Side-chain swaps in a minibinder against an XRE family transcriptional regulator

The target, an XRE family transcriptional regulator from Alteromonadaceae (possibly one domain of it): MIHSTYPPSVVIKAFTWAYQEVGLNQAEAADLLGVSETSLSQTTLLGFEHGTTEYRRQLSFIRMYHLLIALSEGDSASMQTWFQQYQSEIKTTPKNLCFTSDGIERVTDYLRELKQTVELRPSLSHLRSANANSTARVVTH

The starting design, a 64-residue minibinder: MSEKEEALAILEKELDEIQQFYPDDVDDSPDLSEEEKKKVKEYYRRMLRKVFRRRAKKIRKKFQ

Backbone model:
């Protein structure tokens, strides 16, 4: 359930910091929102209005980013590597998936699955291990 | 007030606004324990402070 009370001006600022932290530039962020780069640059102070698809996608991206912070323990290098590296479980990069219309939610779901795996193991460093070895690894024997 | 001081004040105001922003998903999330929610908020604040310091340093150098 979205609280939906956050001002657009706050949401656009939080979105801007989030996308920069994962290594996106403004053109890529505009593409992620489904808007032109010109439109995004013109809205950096006021943001997109409540109830728009752009506003909702910004909140979805920020939600994904909070999960990524939790799994990476705030390590920006790990977040950027993971976000831009091929992940065999989703058969693409998380970045590429986010450009699709439901992709942010699918990346979020994948992060939830990773979190469950990390909770069954004693260390949060598994996000870093996944980044270093993006192909499935036989962990037996 | 100088251009430097105005730029720093704007940045500080933006930081304050963002620090008050915690998506309902963090507060209402079934995916995170209360301890995890607290840690995510702490990491977010720490990361924002690092970004603030980096941008503030660039502003001070630009207007030296």
């Amino acid at each position: 359930m979205i609280h939906s009370t956050y001002p657009p001006s706050v949401v656009i600022k939080a979105f801007t910091w989030a996308y920069q932290e994962v290594g996106l530039n403004q053109a890529e962020a505009a593409d992620l929102l489904g808007v032109s780069e010109t439109s995004l640059s013109q809205t950096t102070l006021l943001g997109f209005e409540h109830g728009t698809t752009e506003y909702r996608r910004q909140l979805s991206f920020i939600r994904m980013y909070h999960l990524l912070i939790a799994l990476s323990e705030g390590d920006s290098a790990s977040m950027q590597t993971w976000f831009q590296q091929y992940q065999s479980e989703i058969k693409t990069t998380p970045k590429n998936l986010c450009f699709t219309s439901d992709g942010i939610e699918r990346v979020t779901d994948y992060l939830r699955e990773l979190k469950q795996t990390v909770e069954l193991r004693p260390s949060l460093s598994h996000l870093r291990s996944a980044n270093a070895n993006s192909t499935a690894r036989v962990v037996t024997h | 007030m100088s251009e430097k001081e105005e730029a720093l004040a704007i940045l500080e105001k933006e930081l304050d606004e963002i620090q008050q922003f915690y998506p309902d998903d963090v507060d209402d999330s079934p995916d995170l324990s209360e301890e995890e929610k607290k840690k995510v908020k702490e990491y977010y604040r720490r990361m924002l402070r690092k970004v603030f310091r980096r941008r503030a340093k660039k502003i001070r150098k630009k207007f030296q």

The site was a largely helical surface. Binder helix 1 lay against target K13 and W17, the following loop reached target Y6, V10 and I62, and helix 3 ran across target H66, I69 and W17. Every structure and binding outcome here was computed, and nothing was measured.

Step 1. E14N, within the binding region of helix 1, was predicted to favor binding. The glutamate had packed against target K13, whereas the asparagine only grazed target K13 and W17. The benefit may have been indirect, since binder D25 gained a salt bridge to target R112 and binder R54 a hydrogen bond to target S76. This became the running best.

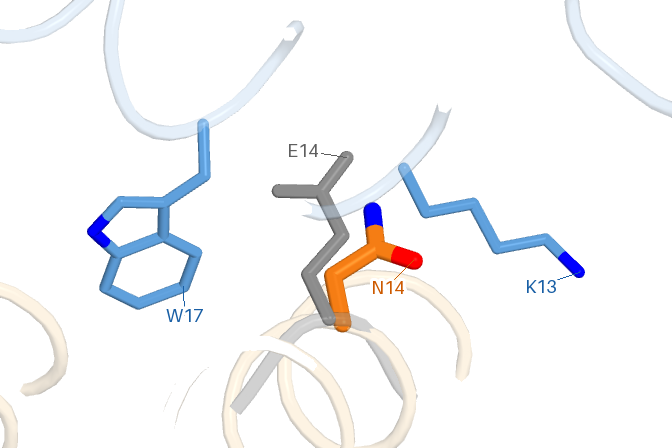
E14N near target K13 and W17, with the old binder laid onto the new pose, the old side chain gray, the new one orange and target residues blue. Here and below, any dashes link polar atoms that lie close in one sampled model; the text goes by what most predictions agree on, which may be fewer bonds.

Step 2. Introducing F21V gave a steep decline in predicted binding. From the binder's loop, the phenylalanine had covered target Y6, V10, V11, A14, L59 and I62. Valine kept only Y6 and I62 of these, with a backbone hydrogen bond to target H66. The lost nonpolar packing may have been the cost in this setting, and the swap was dropped.

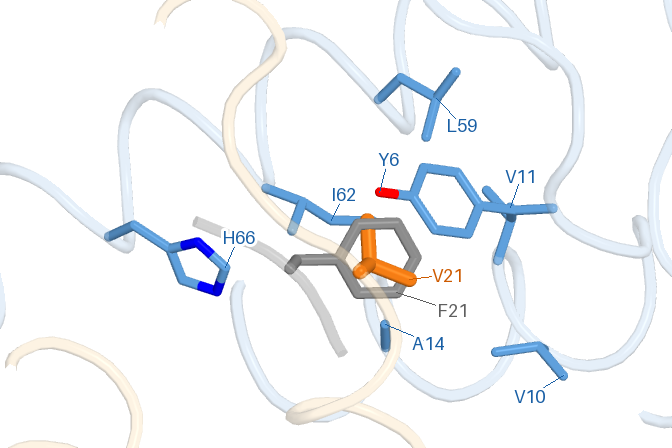
F21V among target Y6, V10, A14, I62 and H66.

Step 3. The F21Y+Y44I variant was expected to bind about as well as the running best. The pose shifted, leaving the loop tyrosine against target Y6, P7 and V10, while the isoleucine in helix 3 took over the contact with target H66. New packing between binder V51 and target I69 may have offset the loop's losses. Neither swap was kept.

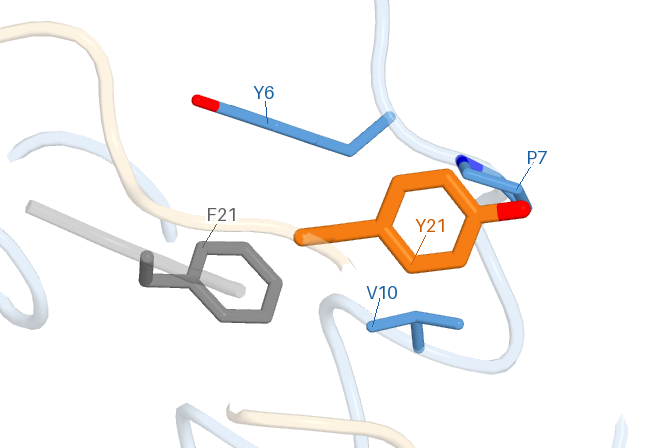
F21Y beside target Y6, P7 and V10, with the old binder laid onto the new pose.

Step 4. Per the model, K13Y probably impaired recognition severely. The lysine in binder helix 1 had sat near target K13, so removing a like charge might have seemed helpful, yet the variant could not be placed reliably on the target. The contacts offered no explanation, and the lysine stayed.

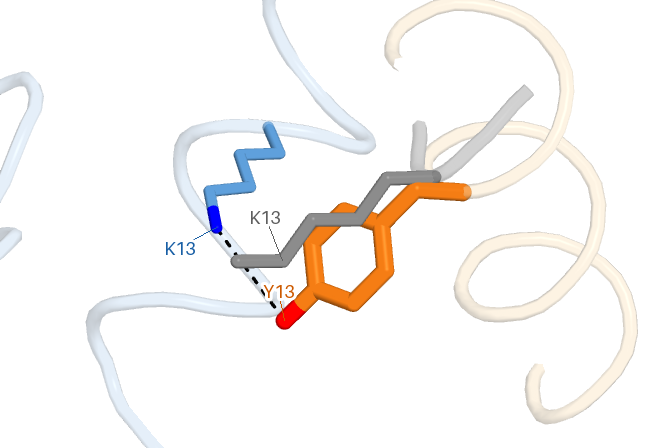
Binder K13Y and target K13.

Step 5. V51A, on the binding face of helix 3, favored binding in the prediction. Valine had pressed against target W17 and E21, while alanine just brushed those residues and target I69 and S76. A smaller side chain perhaps let the helices settle differently: binder I18 gained target H66, although binder E17 and D25 lost salt bridges. The swap was carried forward.

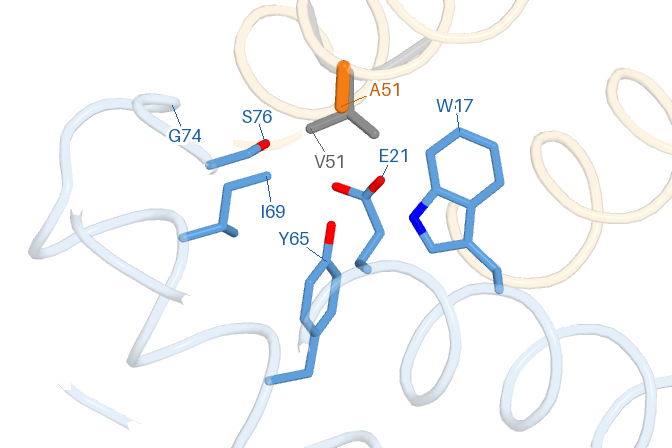
V51A with target W17, E21, I69 and S76.

Step 6. Introducing K13Q+F21V+Y22I+D28A brought a large improvement in predicted binding. Binder Q13 still lay against target K13, now without a like charge. In the loop, binder V21 met target Y6, I62 and H66, and binder I22 made a backbone hydrogen bond to target Y6, where the tyrosine had only skimmed target H66. Position 28 in helix 2 had no lasting contact either way. F21V had fared badly alone, so its effect seemed to depend on its surroundings. No single swap could take the credit, and all four were kept.

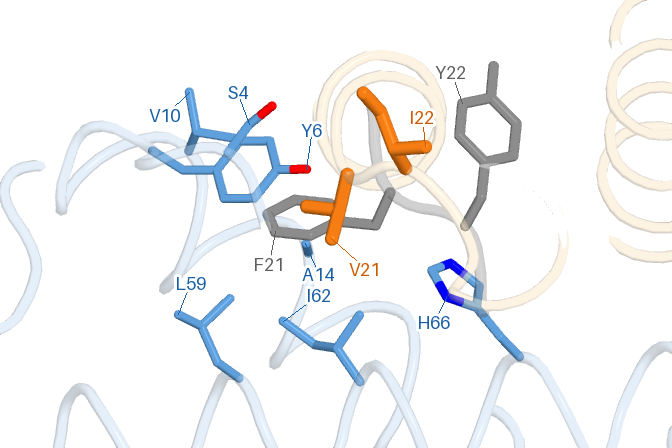
F21V+Y22I near target Y6, V10, I62 and H66.

Step 7. The L15W+E17M variant was predicted to bind much like the running best. In helix 1, tryptophan sat on target W17 as leucine had, and methionine added target A14 to the glutamate's contacts with target V10 and K13. Gains and losses elsewhere may have cancelled, and the pair was set aside.

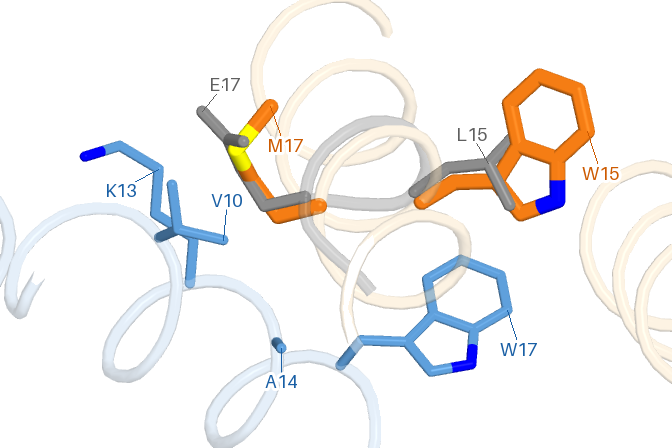
L15W+E17M facing target V10, K13, A14 and W17.

Step 8. Per the model, I18R+F52S probably damaged recognition badly. Binder I18 in helix 1 had nestled among target A14, W17, I62 and Y65, and binder F52 in helix 3 had rested on target W17. No trustworthy pose emerged. Burying a charge and removing a ring could each have been responsible, and both swaps were discarded.

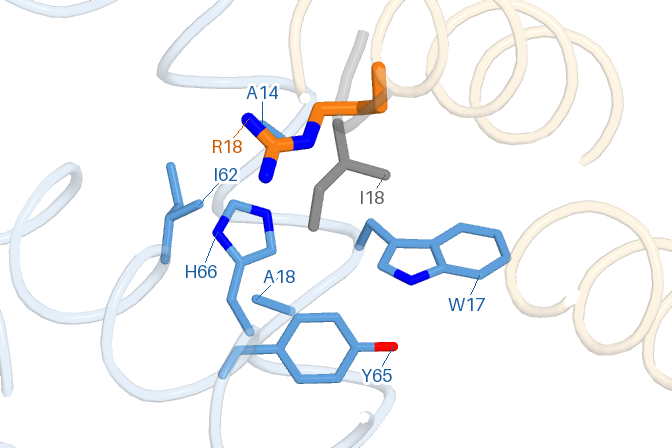
I18R laid onto the earlier design's pose, among target A14, W17, I62 and Y65.

Step 9. F52L, within the binding region of helix 3, strongly disfavored modelled binding. Leucine hardly reached target W17, against which the phenylalanine had packed, and new contacts from binder R55 did not compensate. Since leucine is also hydrophobic, the ring's size or flat face was probably what mattered. Binder F52 stayed.

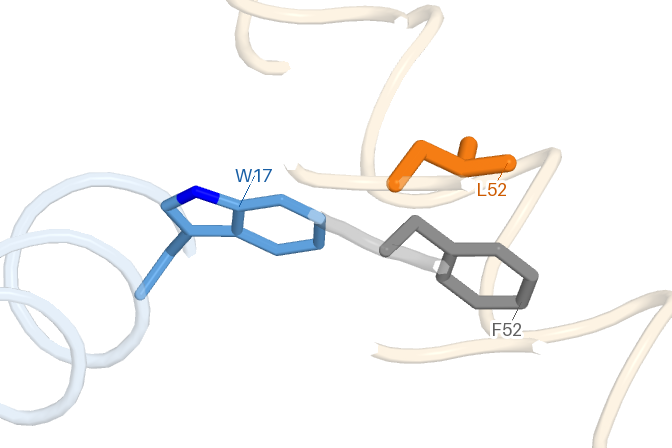
F52L beside target W17.

Step 10. With V21L+D25E+Y43I+L48K came a large fall in predicted binding. The pose moved, and the loop leucine spread over more of the patch around target V10. Binder residue 25 switched its salt bridge from target K115 to R63, and binder residue 43 traded target A70 for I69 and E73. In helix 3, binder L48 had packed against target W17, Y65 and I69, but lysine only grazed W17. A charge in that nonpolar spot was a plausible culprit, though it was not tested alone. Nothing was kept.

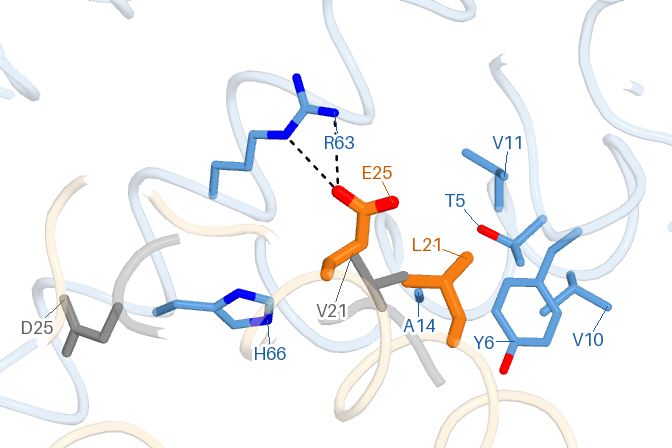
V21L+D25E with target Y6, V10, A14, R63 and H66.

Step 11. The K50D variant was expected to bind less avidly than the running best. From helix 3, the lysine had hydrogen-bonded to the backbone of target E73 and touched target G74, whereas aspartate made no lasting contact. A short acid cannot donate that bond and may have been unwelcome near target E73. The swap was dropped.

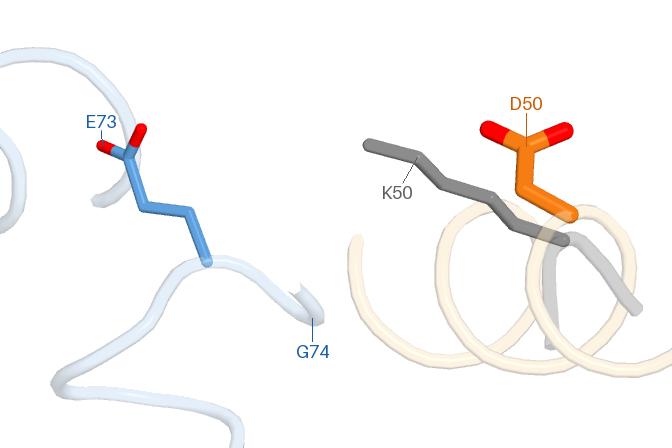
K50D near target E73 and G74.

Step 12. Per the model, E17G+Y43W probably enhanced recognition. Glycine in helix 1 gave up most of the packing against target V10 and K13. In helix 3, the tyrosine had touched target A70 and hydrogen-bonded to its backbone, while tryptophan spread across target I69, A70, E73 and V139. The broader ring was a tempting explanation, but the glycine could also have contributed. Both joined the running best.

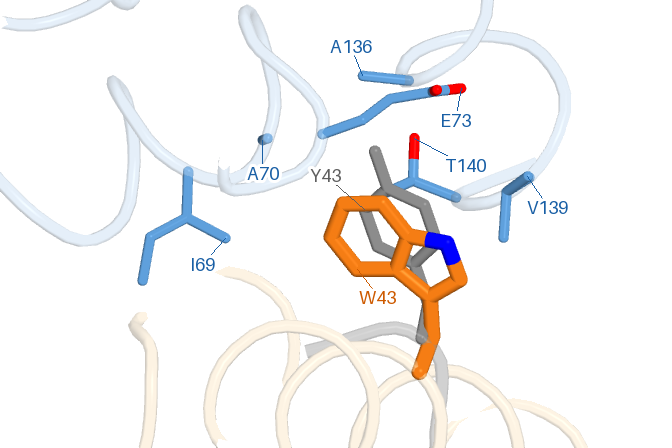
Y43W against target I69, A70, E73 and V139.

Step 13. I18W+V21D+D25Y+R54Q, spread across the binding region, heavily disfavored predicted binding. Binder I18 and V21 had supplied nonpolar packing, binder D25 a salt bridge to target K115, and binder R54 a hydrogen bond to the backbone of target G74. The variant had no dependable pose, so crowding, a buried charge and lost polar bonds all remained possible causes. It was discarded.

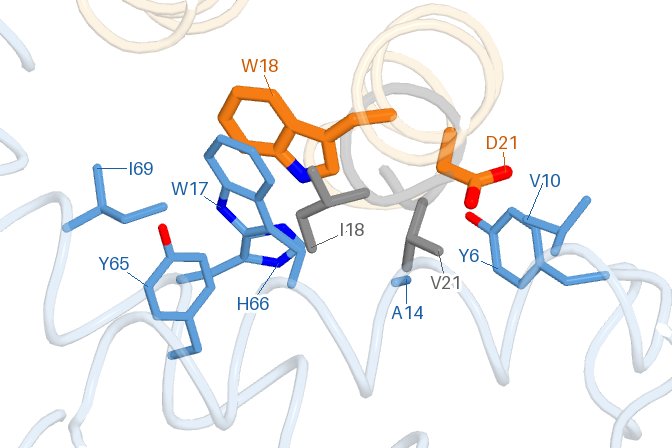
I18W+V21D laid onto the earlier design's pose, near target Y6, A14, W17, Y65 and H66.

Step 14. Introducing N14M+G17Q produced a sharp decline in computed binding. In helix 1, methionine kept the asparagine's contacts with target T16 and W17 and added target Q20, while glutamine packed against target V10 and K13, which glycine had only brushed. These fuller contacts did not explain the decline. Neither swap was retained.

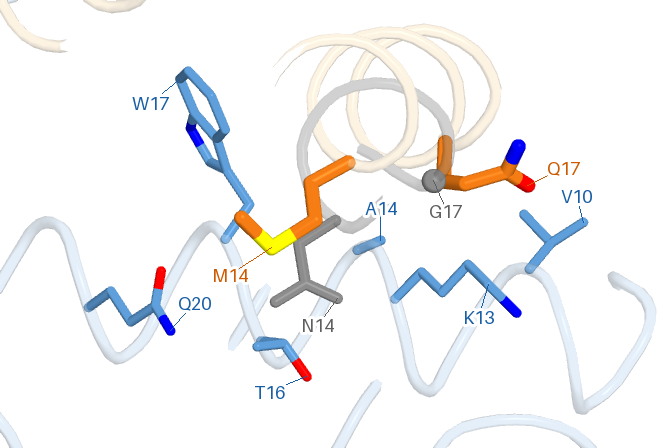
N14M+G17Q alongside target V10, K13, T16, W17 and Q20.

Step 15. The A7Q+P23S+W43Y+M47L variant was modelled to bind about as well as the running best. Binder position 7 stayed clear of the target, and the loop serine lost proline's contact with target H66. In helix 3, leucine matched methionine against target I69, E73 and G74, while tyrosine only skimmed target A70 and E73. That this was tolerated suggested binder W43 was not essential, although new contacts from binder I22 may have compensated. The running best stood.

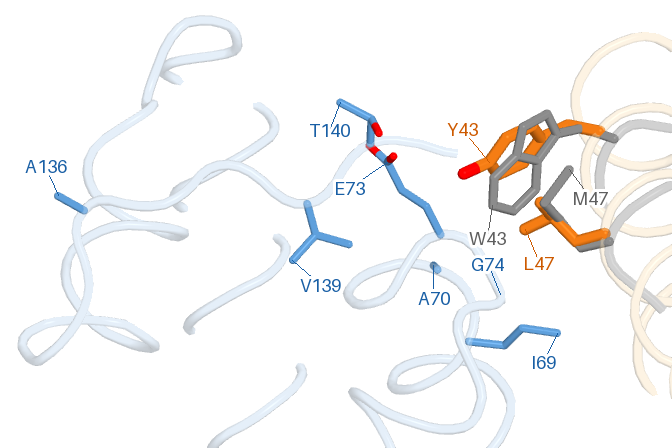
W43Y+M47L with target I69, A70, E73, G74 and V139.

Step 16. Per the model, K61E probably left recognition intact. Near the end of binder helix 3, neither side chain held a contact with the target, which presumably made the charge reversal harmless. It was not carried forward.

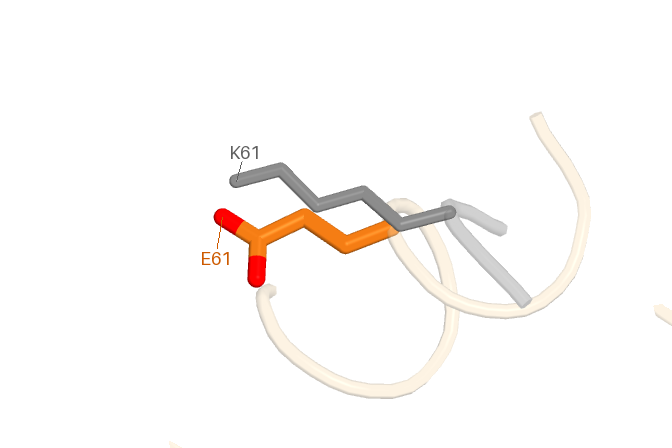
K61E, with no target residue close enough to be drawn.

Step 17. S29N+M47L had a neutral influence on predicted binding. Binder loop position 29 engaged the target neither before nor after, and the leucine in helix 3 kept target I69 and E73 while losing G74. Either aliphatic side chain appeared to serve there. The running best was unchanged.

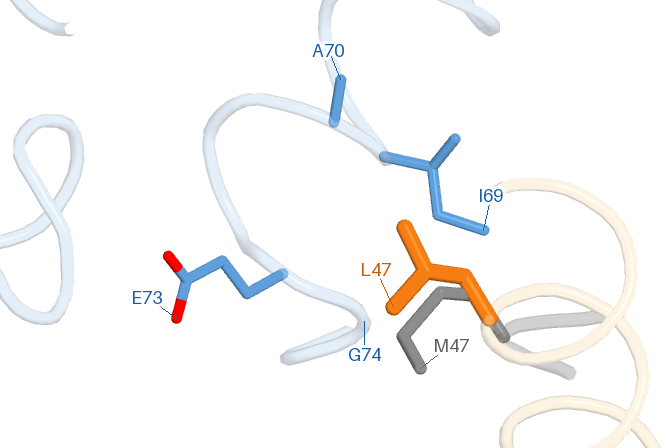
M47L beside target I69, A70, E73 and G74.

Step 18. Introducing L11F+L15Y led to a decline in predicted binding. Both leucines in helix 1 had packed against target W17, and so did both aromatic replacements. The contacts gave no clear reason, and since tryptophan had been tolerated at binder position 15, bulk there alone seemed an unlikely cause. The leucines stayed.

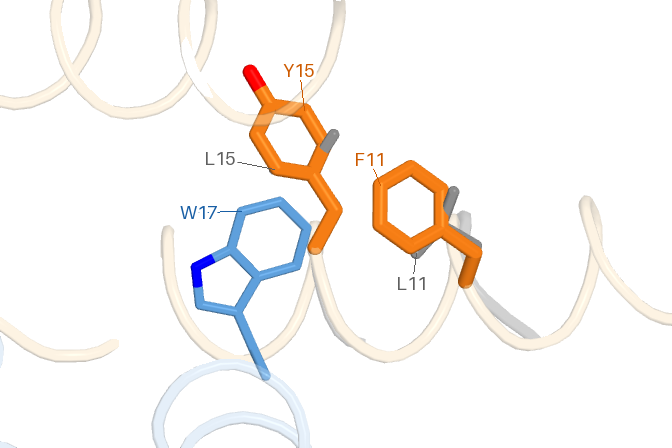
L11F+L15Y around target W17.

The overall best was the design from step 12, which carried K13Q+E14N+E17G+F21V+Y22I+D28A+Y43W+V51A and was predicted to bind far better than the start.

Its sequence: MSEKEEALAILEQNLDGIQQVIPDDVDASPDLSEEEKKKVKEWYRRMLRKAFRRRAKKIRKKFQ

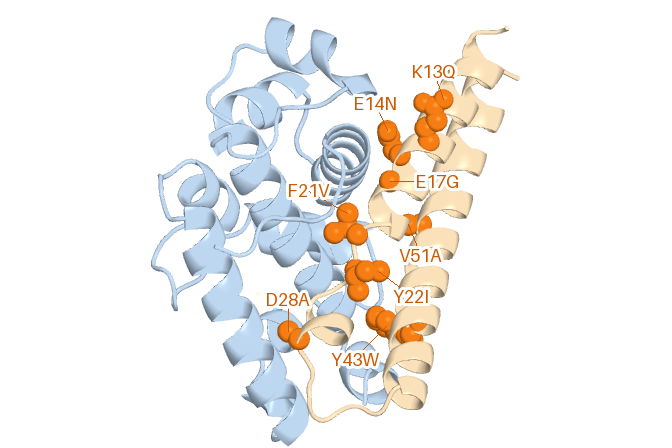
The whole final complex, with the target pale blue, the binder pale orange and side chains that differ from the start as orange spheres.

The predictions favored a nonpolar collar around target W17, built from binder L11, L15, I18, L48 and F52. The cleanest evidence, from single swaps, was for an aromatic ring at binder position 52, a small side chain at 51, asparagine over glutamate at 14, and lysine over aspartate at 50. Binder W43, Y44 and M47 covered the target helix around I69, where some other hydrophobic side chains were tolerated. In the loop, binder V21 and I22 addressed target Y6, with valine favored only in combination with other swaps. At the rim, binder D24 and D25 offered acids to target R63, R112 and K115, and binder R55 paired with target E21. The predictions argued against tyrosine at binder position 13, against enlarging 14 and 17 together or making both 11 and 15 aromatic, and, from combined swaps only, against charges at the nonpolar positions 18, 21 and 48.